The binder, an antibody Fv, covers a largely helical surface of RelE, a bacterial toxin, along with a neighboring strand and the N-terminus. Lysines and glutamates lie among exposed nonpolar side chains there.

Target sequence: MSQYKIEFLKTAEKEFYQLPKEIQKRIANKLESLTINPYPSDVKALKNGEGRLRVRVGDYRMIYRVENDRLVILIIKVGHRKNIYRD

Starting binder: VH: QVQLQQSGPRLVRPSQTLSLTCAISGDSITNSSARWSWIRQSPSRGLEWLGRTVFRQRWANKYAVSVESRITVNPDTSRNQFTLQLNSVTPEDTALYYCARVANTEEMWYVADYWGQGTLVTVSS VL: QSALTQPASVSGSPGQSITISCTGTSSGSVGIDLVHWYQQHPDKAPKVLLYEVDKRISGVSSRFSGSKSGNTASLTISGLQAEDQADYHCQSVEGISTLVFGGGTKLTVL

Predicted complex (target, then binder):
């Protein structure tokens, strides 16, 4: 089974580093797990998301896409559940 | 009580493969809170993380971009040890090589809490 | 060039306090809130002193303390002693699992 690499969109990278320290740690641990299994049991596909997936970390959410041709998990957006769908 | 004991040759010729072994006592290589890592040190680059392996359902590797085309880190569960292989070495790979346990727990996030004794590897003709 | 910048050297006299800085990039690509500090005596492997800015490893003297302000973490050694003469490295994580070290700071006790 292939191992995936994590890539961030520049905006998602900025969002990640602005999160509280403890949330960054929990998200990083979740991302490590995704490199082994990009489809965990708590994943949801977004309606009309064109392959975008969402997972939860406490009150926070990550939106990502799996690019199997490159073995990459592309992190599209990270944020608090109340704010993640803005813009 | 965790101890990491390194072994391997100290002289390697250019274009050859550098091979080092790190034996673990006081912990299991399958400890999912540990990332079994290689770090090297040189005067020009200081401490440089090279890569690691970790067991989480299966073995997962991650390598520094600077060496990812040449490096392999291999676990050996039966001997409770892991190896570094660095291919196609040049004199710029001359460094003091360390293995390390990098802890990743709720309390300690990516802390290198145990280090091997170090192996100075010289790459020259 | 490291994403974490440390002074190359600092010095102090016994009994004084000194501070070693570790500055991340202004873009925030390296998590300064999660900086760890290592002490390395000559011919020895590094040994972690502090983790996550200000948490001391068990058995580390309270003379070693850490702090951060803005994009800079600091290691402070109070009551400087001869045995504190060593190299000090800061470390954080780039992305989600890549360790990044500062260039190291040589502390000389005069």
């Amino acid at each position: 089974m292939s191992q995936y690499k994590i890539e961030f969109l520049k905006t998602a990278e900025k969002e990640f580093y602005q999160l509280p320290k403890e949330i960054q740690k929990r998200i990083a641990n979740k991302l490590e797990s995704l490199t082994i299994n990009p489809y965990p049991s708590d994943v949801k596909a977004l309606k009309n998301g064109e392959g975008r997936l969402r997972v939860r970390v406490g009150d926070y959410r990550m939106i990502y896409r799996v690019e199997n041709d490159r073995l990459v998990i592309l992190i599209i957006k990270v944020g608090h559940r109340k704010n993640i769908y803005r813009d | 009580q965790v101890q990491l004991q390194q072994s391997g040759p100290r002289l390697v010729r250019p274009s050859q493969t550098l091979s080092l072994t790190c034996a673990i006592s006081g912990d299991s290589i399958t400890n999912s809170s540990a990332r079994w890592s290689w770090i090297r040190q040189s005067p020009s680059r200081g401490l440089e993380w090279l890569g690691r392996t970790v067991f989480r359902q299966r073995w997962a590797n991650k390598y520094a971009v600077s060496v990812e085309s040449r490096i392999t880190v291999n676990p050996d569960t039966s001997r409770n040890q892991f190896t570094l292989q660095l291919n196609s070495v040049t004199p710029e790979d001359t460094a003091l090589y360390y293995c390390a346990r990098v802890a990743n727990t709720e309390e300690m996030w990516y802390v290198a809490d145990y280090w091997g004794q170090g192996t100075l590897v010289t790459v020259s003709s | 060039q490291s994403a974490l910048t440390q002074p190359a050297s600092v010095s102090g006299s016994p009994g004084q306090s000194i501070t070693i800085s570790c500055t991340g990039t202004s873009s925030g690509s390296v998590g300064i809130d999660l900086v760890h500090w290592y002490q390395q005596h000559p011919d020895k492997a590094p040994k972690v002193l502090l983790y996550e800015v200000d948490k001391r490893i068990s058995g580390v003297s309270s003379r070693f303390s850490g702090s951060k302000s803005g994009n800079t973490a600091s290691l402070t050694i109070s009551g400087l002693q001869a045995e504190d003469q060593a190299d000090y490295h800061c470390q954080s994580v780039e992305g989600i699992s890549t360790l990044v070290f500062g260039g190291g700071t040589k502390l000389t006790v005069l």

All structures and effects on binding are computed rather than measured. Binder residues are marked heavy or light, unmarked residues belong to RelE, and numbering is sequential along each chain.

At the start, E32 forms salt bridges with heavy R35, R52 and R56 and a hydrogen bond with heavy Y110. Along the same helix, heavy W109 rests on K25 and A28, while light I96 lies against A28, L31, E32 and the strand residue I6. CDR-H2 reaches I36 and the N-terminus, and CDR-L1 faces Y17 and K21. Each mutant is built on and compared with the reference, the best design so far.

## Light V30L

Light V30L, in CDR-L1, is predicted to boost binding and becomes the reference. Valine only grazes Y17, whereas the longer leucine reaches F8 and E13 and hydrogen-bonds to Y17 through its backbone. Light I96 loses contact with I6. The gain could reflect how the loop settles as much as the leucine's own packing.

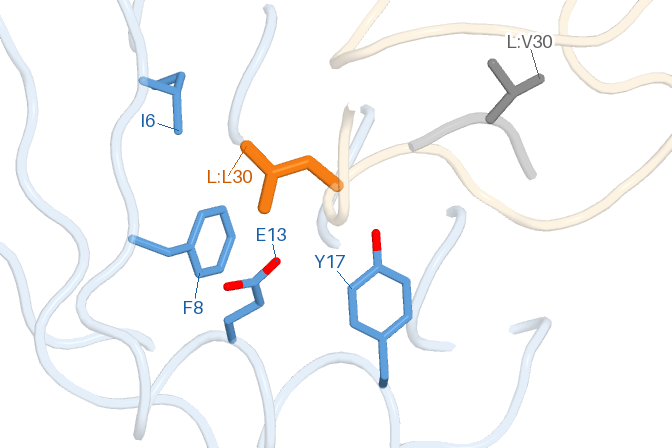
Light V30L near I6, F8, E13 and Y17, with the old side chain in gray, the new one in orange and target residues in blue. Here and below, any dashes link polar atoms that lie close in one sampled model; the text follows the consensus of the predictions, so the two can differ.

## Light S29T

With light S29T, one position earlier in the loop, predicted affinity decreases, so serine stays. The serine brushes E13 and Y17, and threonine brushes only Y17. Its branched side chain may suit the loop less well, but such faint contacts do not explain the loss.

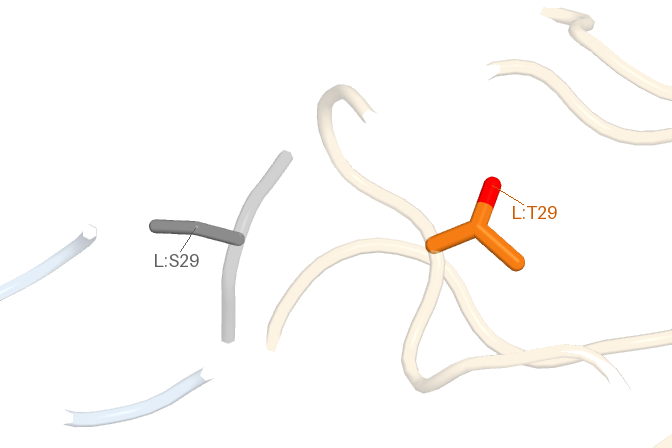
Light S29T, with the old binder overlaid on the new pose.

## Heavy W109E

The CDR-H3 mutant heavy W109E is expected to be a far weaker binder and is set aside. Tryptophan lays a broad ring system over K25 and A28; with glutamate, the binder cannot be placed reliably. A small, charged group probably cannot replace that cover, even with a lysine nearby.

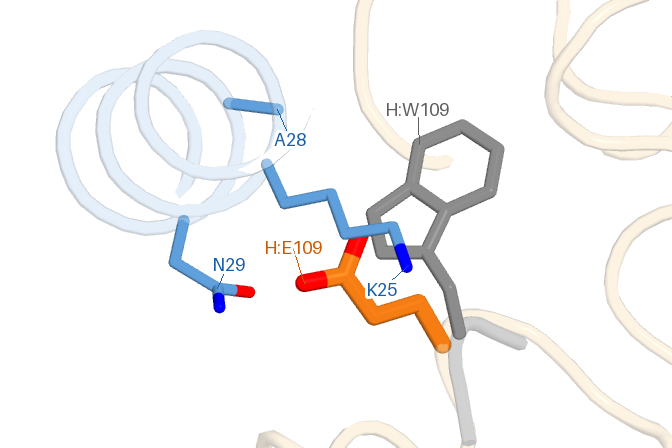
Heavy W109E with K25, A28 and N29 of RelE.

## Light S29L

Light S29L leaves predicted affinity about the same and is not retained. Where serine hardly meets the target, leucine contacts F8, F16 and A28 and makes a backbone hydrogen bond to Y17. Heavy N104 also gains a hydrogen bond to E32, while heavy R58 stops packing against I36. A fuller set of contacts need not mean a better design.

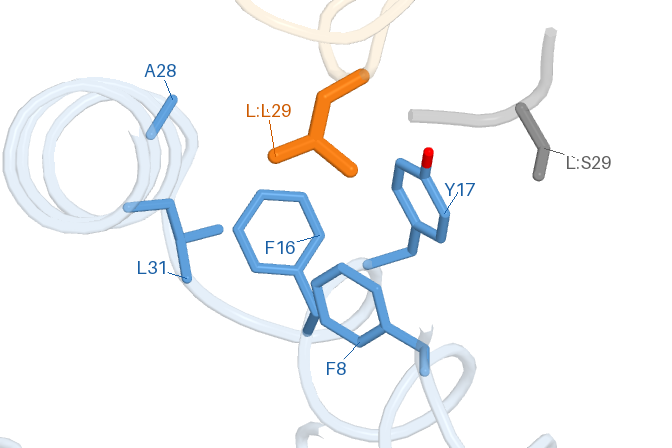
Light S29L among F8, F16, Y17, A28 and L31.

## Heavy R56L

Heavy R56L, in CDR-H2, is predicted to bind more tightly and is carried forward. Arginine pairs with E32, hydrogen-bonds to N29 and S33, and touches I36. Leucine gives up the polar bonds and lies against E32 and I36, while light I96 regains I6. With heavy R35 and R52 already serving E32, this arginine may have cost more in desolvation and charge crowding than it returned.

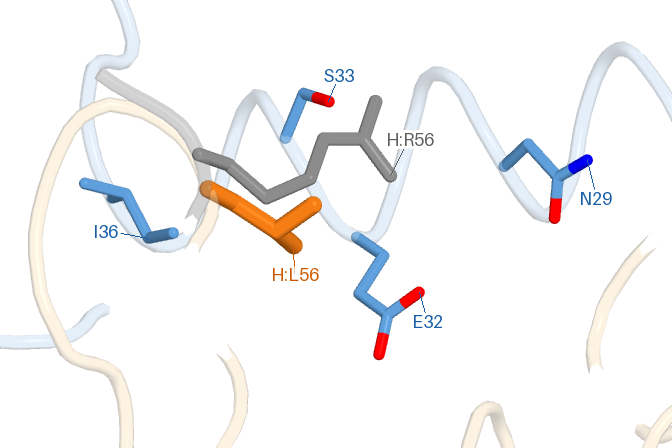
Heavy R56L beside N29, E32, S33 and I36.

## Light S29K

Predicted binding is essentially unchanged by light S29K, and the reference stands. Serine's glancing contacts with E13 and Y17 give way to a lysine with no consistent partner, although light L34 picks up K21. The new charge probably stays in solvent.

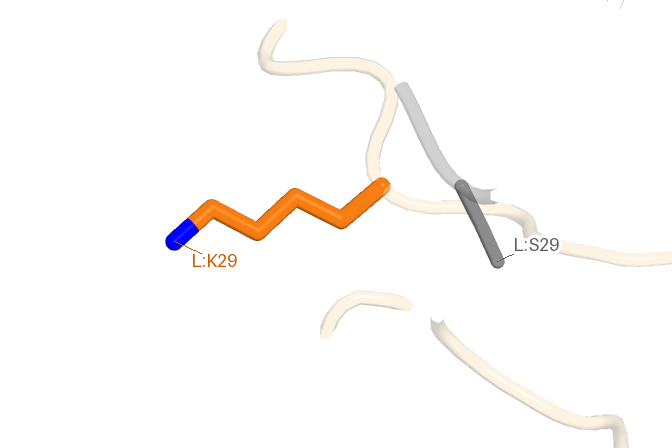
Light S29K, with the old binder superimposed on the new pose.

## Heavy W109D + heavy Y110H

The CDR-H3 mutant heavy W109D + heavy Y110H is far less likely to bind, by the model, and is dropped. In the reference, tryptophan covers K25, A28 and N29, and tyrosine hydrogen-bonds to E32. The mutant yields no dependable complex. The two effects cannot be separated, but the resemblance to heavy W109E suggests that an acid is a poor substitute for the ring.

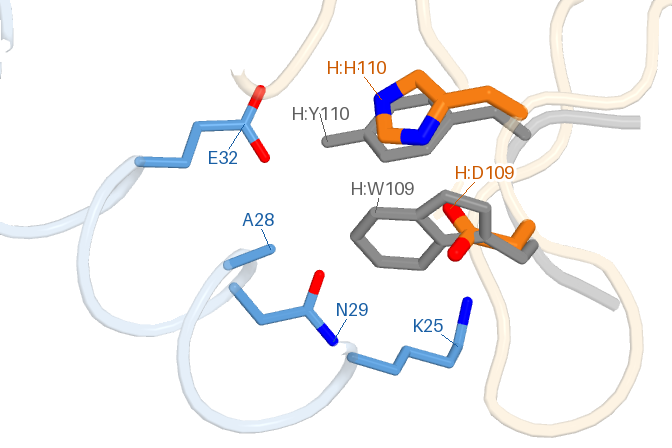
Heavy W109D + heavy Y110H with K25, A28, N29 and E32.

## Heavy L56Y

Heavy L56Y is predicted to diminish binding, so leucine remains. Tyrosine keeps the contact with I36 but loses the one with E32. Across the interface, light I32 leaves Q24 and K25, and light D33 gains a salt bridge to K21. The rigid ring may fit this spot less well and shift the whole binder.

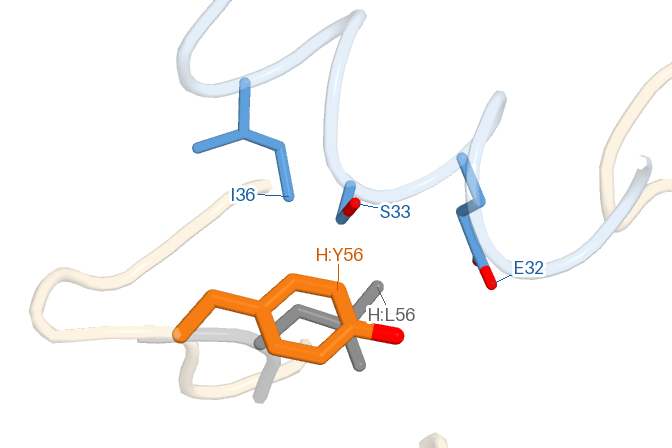
Heavy L56Y next to E32, S33 and I36.

## Light L30G

Light L30G is expected to bind about as well as the reference, which keeps its leucine. Glycine gives up packing against F8, E13 and Y17 and the backbone bond to Y17, which it now only skims. Light L34 gains K21. That so much can go at no evident cost suggests that leucine's contacts alone do not explain its advantage over valine.

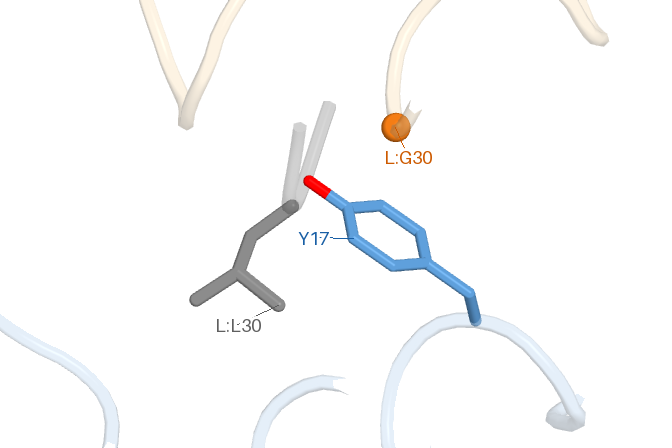
Light L30G beside Y17.

## Heavy Y110R

Predicted affinity increases with heavy Y110R, and this CDR-H3 mutant becomes the reference. Tyrosine's hydrogen bond to E32 is replaced by a salt bridge to E32 and a hydrogen bond to N29, although light I96 loses I6. The guanidinium group can link residues a helical turn apart. Heavy R56 had both partners too and was better replaced, so the benefit probably depends on where the arginine comes from.

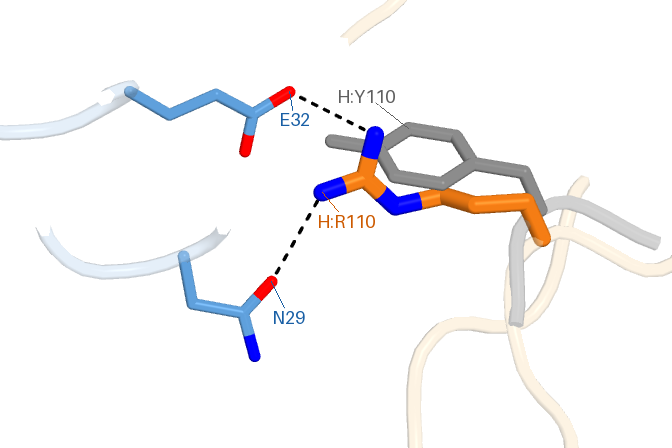
Heavy Y110R with N29 and E32.

## Light S29K on the heavy R110 background

Made on the new reference, light S29K again has no clear effect on predicted binding and is not kept. Serine skims E13 and Y17, while lysine only brushes E13 and forms no salt bridge. Heavy A60 loses I36 and light I32 loses K21. Mere proximity of opposite charges appears to be worth little.

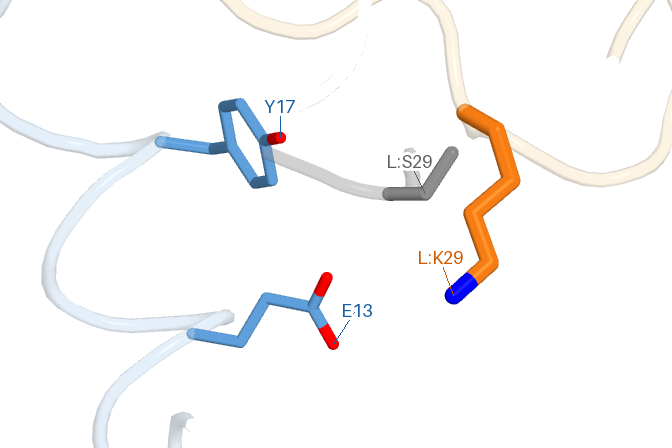
Light S29K near E13 and Y17.

## Light L34Q

The CDR-L1 mutant light L34Q roughly matches the reference in predicted affinity, and leucine stays. Both side chains rest against K21, so this contact seems to accept a polar residue. Elsewhere, the framework residue heavy E68 pairs with K5 and light I96 regains I6, while heavy L56 and heavy A60 leave I36 and light I32 leaves K21. These shifts may cancel.

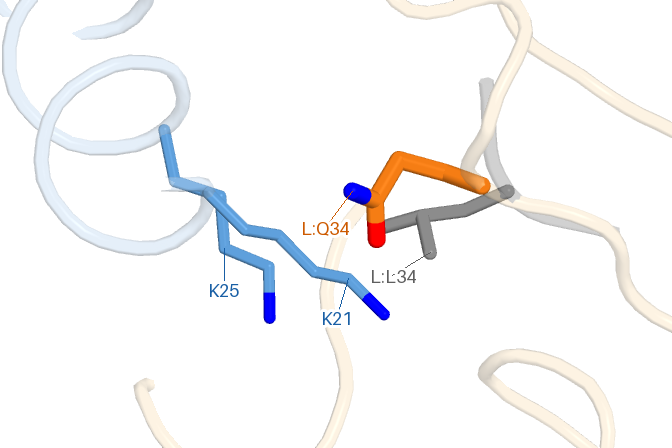
Light L34Q alongside K21 and K25.

## Light S29K + light G31N

Light S29K + light G31N is expected to be a stronger binder, and both CDR-L1 mutations are carried forward. The lysine now lies along E13 and Y17, with a salt bridge to the first and a backbone hydrogen bond to the second. Asparagine trades glycine's backbone bond to Y17 for a hydrogen bond to Q24.

Further off, heavy E68 pairs with K5, light E52 pairs with K21, and heavy W109 hydrogen-bonds to N29. Heavy L56 and heavy A60 lose I36, and light L30 loses F8. Since lysine alone was neutral, asparagine may shape the loop so that the lysine can engage. It was never tried alone, however, and might also help independently.

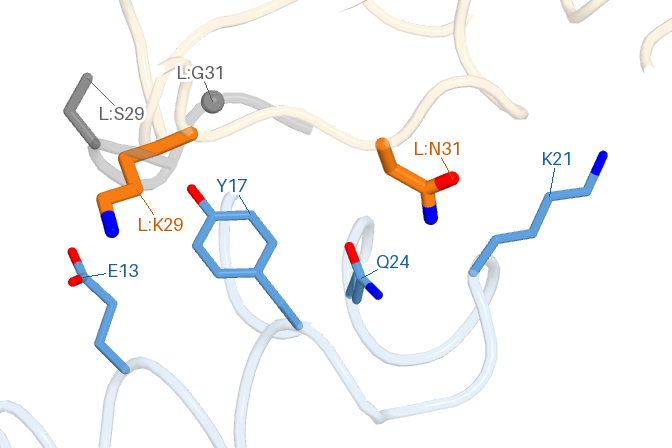
Light S29K + light G31N with E13, Y17, K21 and Q24.

## Heavy W109Y

Heavy W109Y makes little difference to predicted binding, and tryptophan is retained. The smaller tyrosine still covers K25 but loses the contact with A28 and the hydrogen bond to N29. Set beside the acidic replacements, this suggests that an aromatic face against K25 is what matters most here.

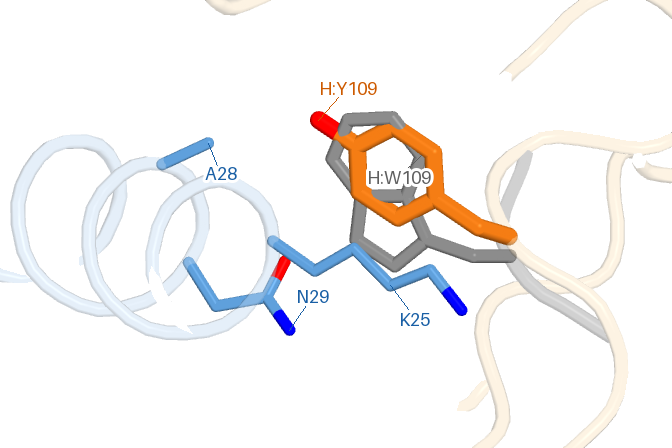
Heavy W109Y beside K25, A28 and N29.

## Heavy R58Q + light K29I

Heavy R58Q + light K29I is predicted to bind more weakly, and neither mutation is adopted. The CDR-H2 arginine hydrogen-bonds to the backbone of M1, S2 and I36 and packs against M1 and I36; glutamine keeps only the I36 packing. Isoleucine preserves the backbone bond to Y17 but loses the lysine's packing and its salt bridge to E13. Light I96 gains a contact with E32. Either mutation, or both, could be responsible.

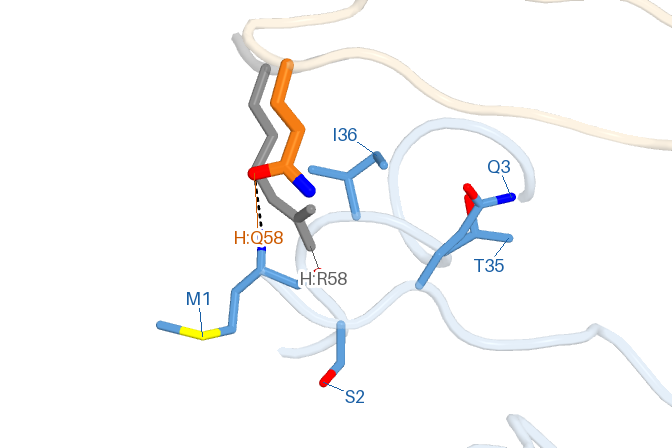
Heavy R58Q with M1, S2, Q3, T35 and I36.

## Light L30I

With light L30I, predicted affinity holds about level, and the reference is unchanged. By now the leucine merely grazes Y17, and its isomer does the same. Side-chain shape presumably counts for little with so slight a contact.

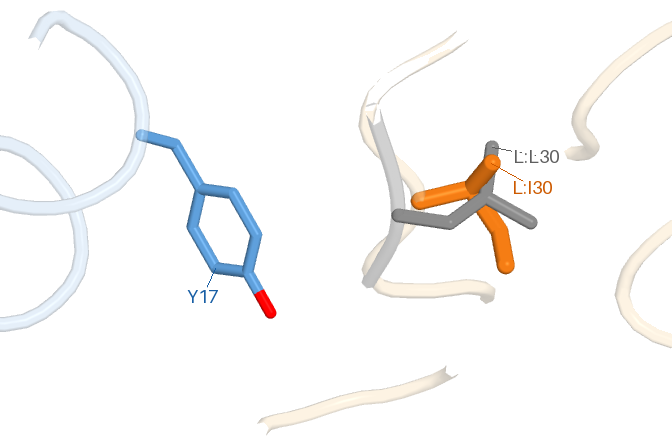
Light L30I next to Y17.

## Heavy W59Y

The CDR-H2 mutant heavy W59Y is about as likely to bind as the reference, by the model, and is not taken up. Either ring sits at the margin, just within reach of Q3 and I36. Light K29 loses its salt bridge to E13 without clear penalty, which suggests that this bridge is dispensable.

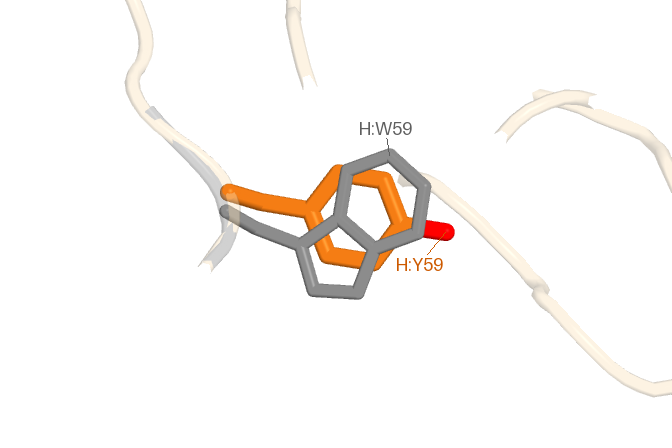
The old and new side chains of heavy W59Y.

## The resulting design

The best design carries heavy R56L + heavy Y110R + light S29K + light V30L + light G31N. It is predicted to bind far more tightly than the start, and its interface is modelled with confidence.

Final binder: VH: QVQLQQSGPRLVRPSQTLSLTCAISGDSITNSSARWSWIRQSPSRGLEWLGRTVFLQRWANKYAVSVESRITVNPDTSRNQFTLQLNSVTPEDTALYYCARVANTEEMWRVADYWGQGTLVTVSS VL: QSALTQPASVSGSPGQSITISCTGTSSGKLNIDLVHWYQQHPDKAPKVLLYEVDKRISGVSSRFSGSKSGNTASLTISGLQAEDQADYHCQSVEGISTLVFGGGTKLTVL

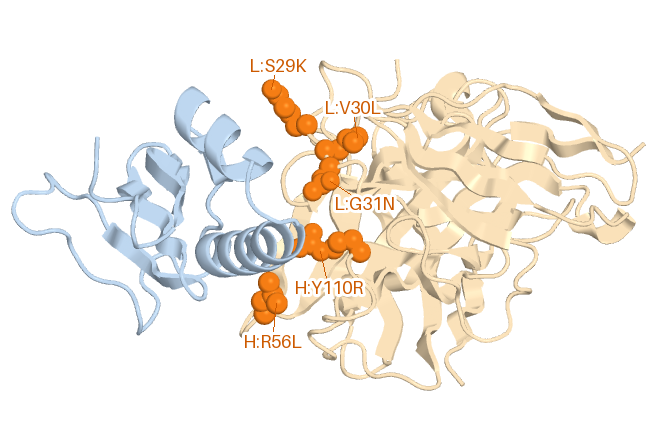
The final complex, with RelE in pale blue, the binder in pale orange and the side chains that differ from the start as orange spheres.

The predictions favor a binder centered on the helical stretch from K25 to E32. Arginines at heavy 35, 52 and 110 pair with E32, and an aromatic ring at heavy 109, tryptophan or tyrosine, covers K25. At heavy 56, leucine is preferred to both arginine and tyrosine. Light I96 covers the nonpolar patch of I6, F8, A28 and L31, while light E52 meets K21 and K25 and heavy E68 meets K5. These last three positions, like heavy 35 and 52, were never varied, so their roles rest on modelled contacts alone.

At the edges, the predictions favor arginine at heavy 58, against the N-terminal backbone, and lysine at light 29 with asparagine at light 31, though that evidence comes from double mutants. Light 34 and heavy 59 tolerate the replacements tried, and at light 30 leucine does better than valine but about as well as glycine or isoleucine. The models argue against threonine at light 29, against giving up heavy R58 and light K29 together, and above all against replacing the ring at heavy 109 with an acid.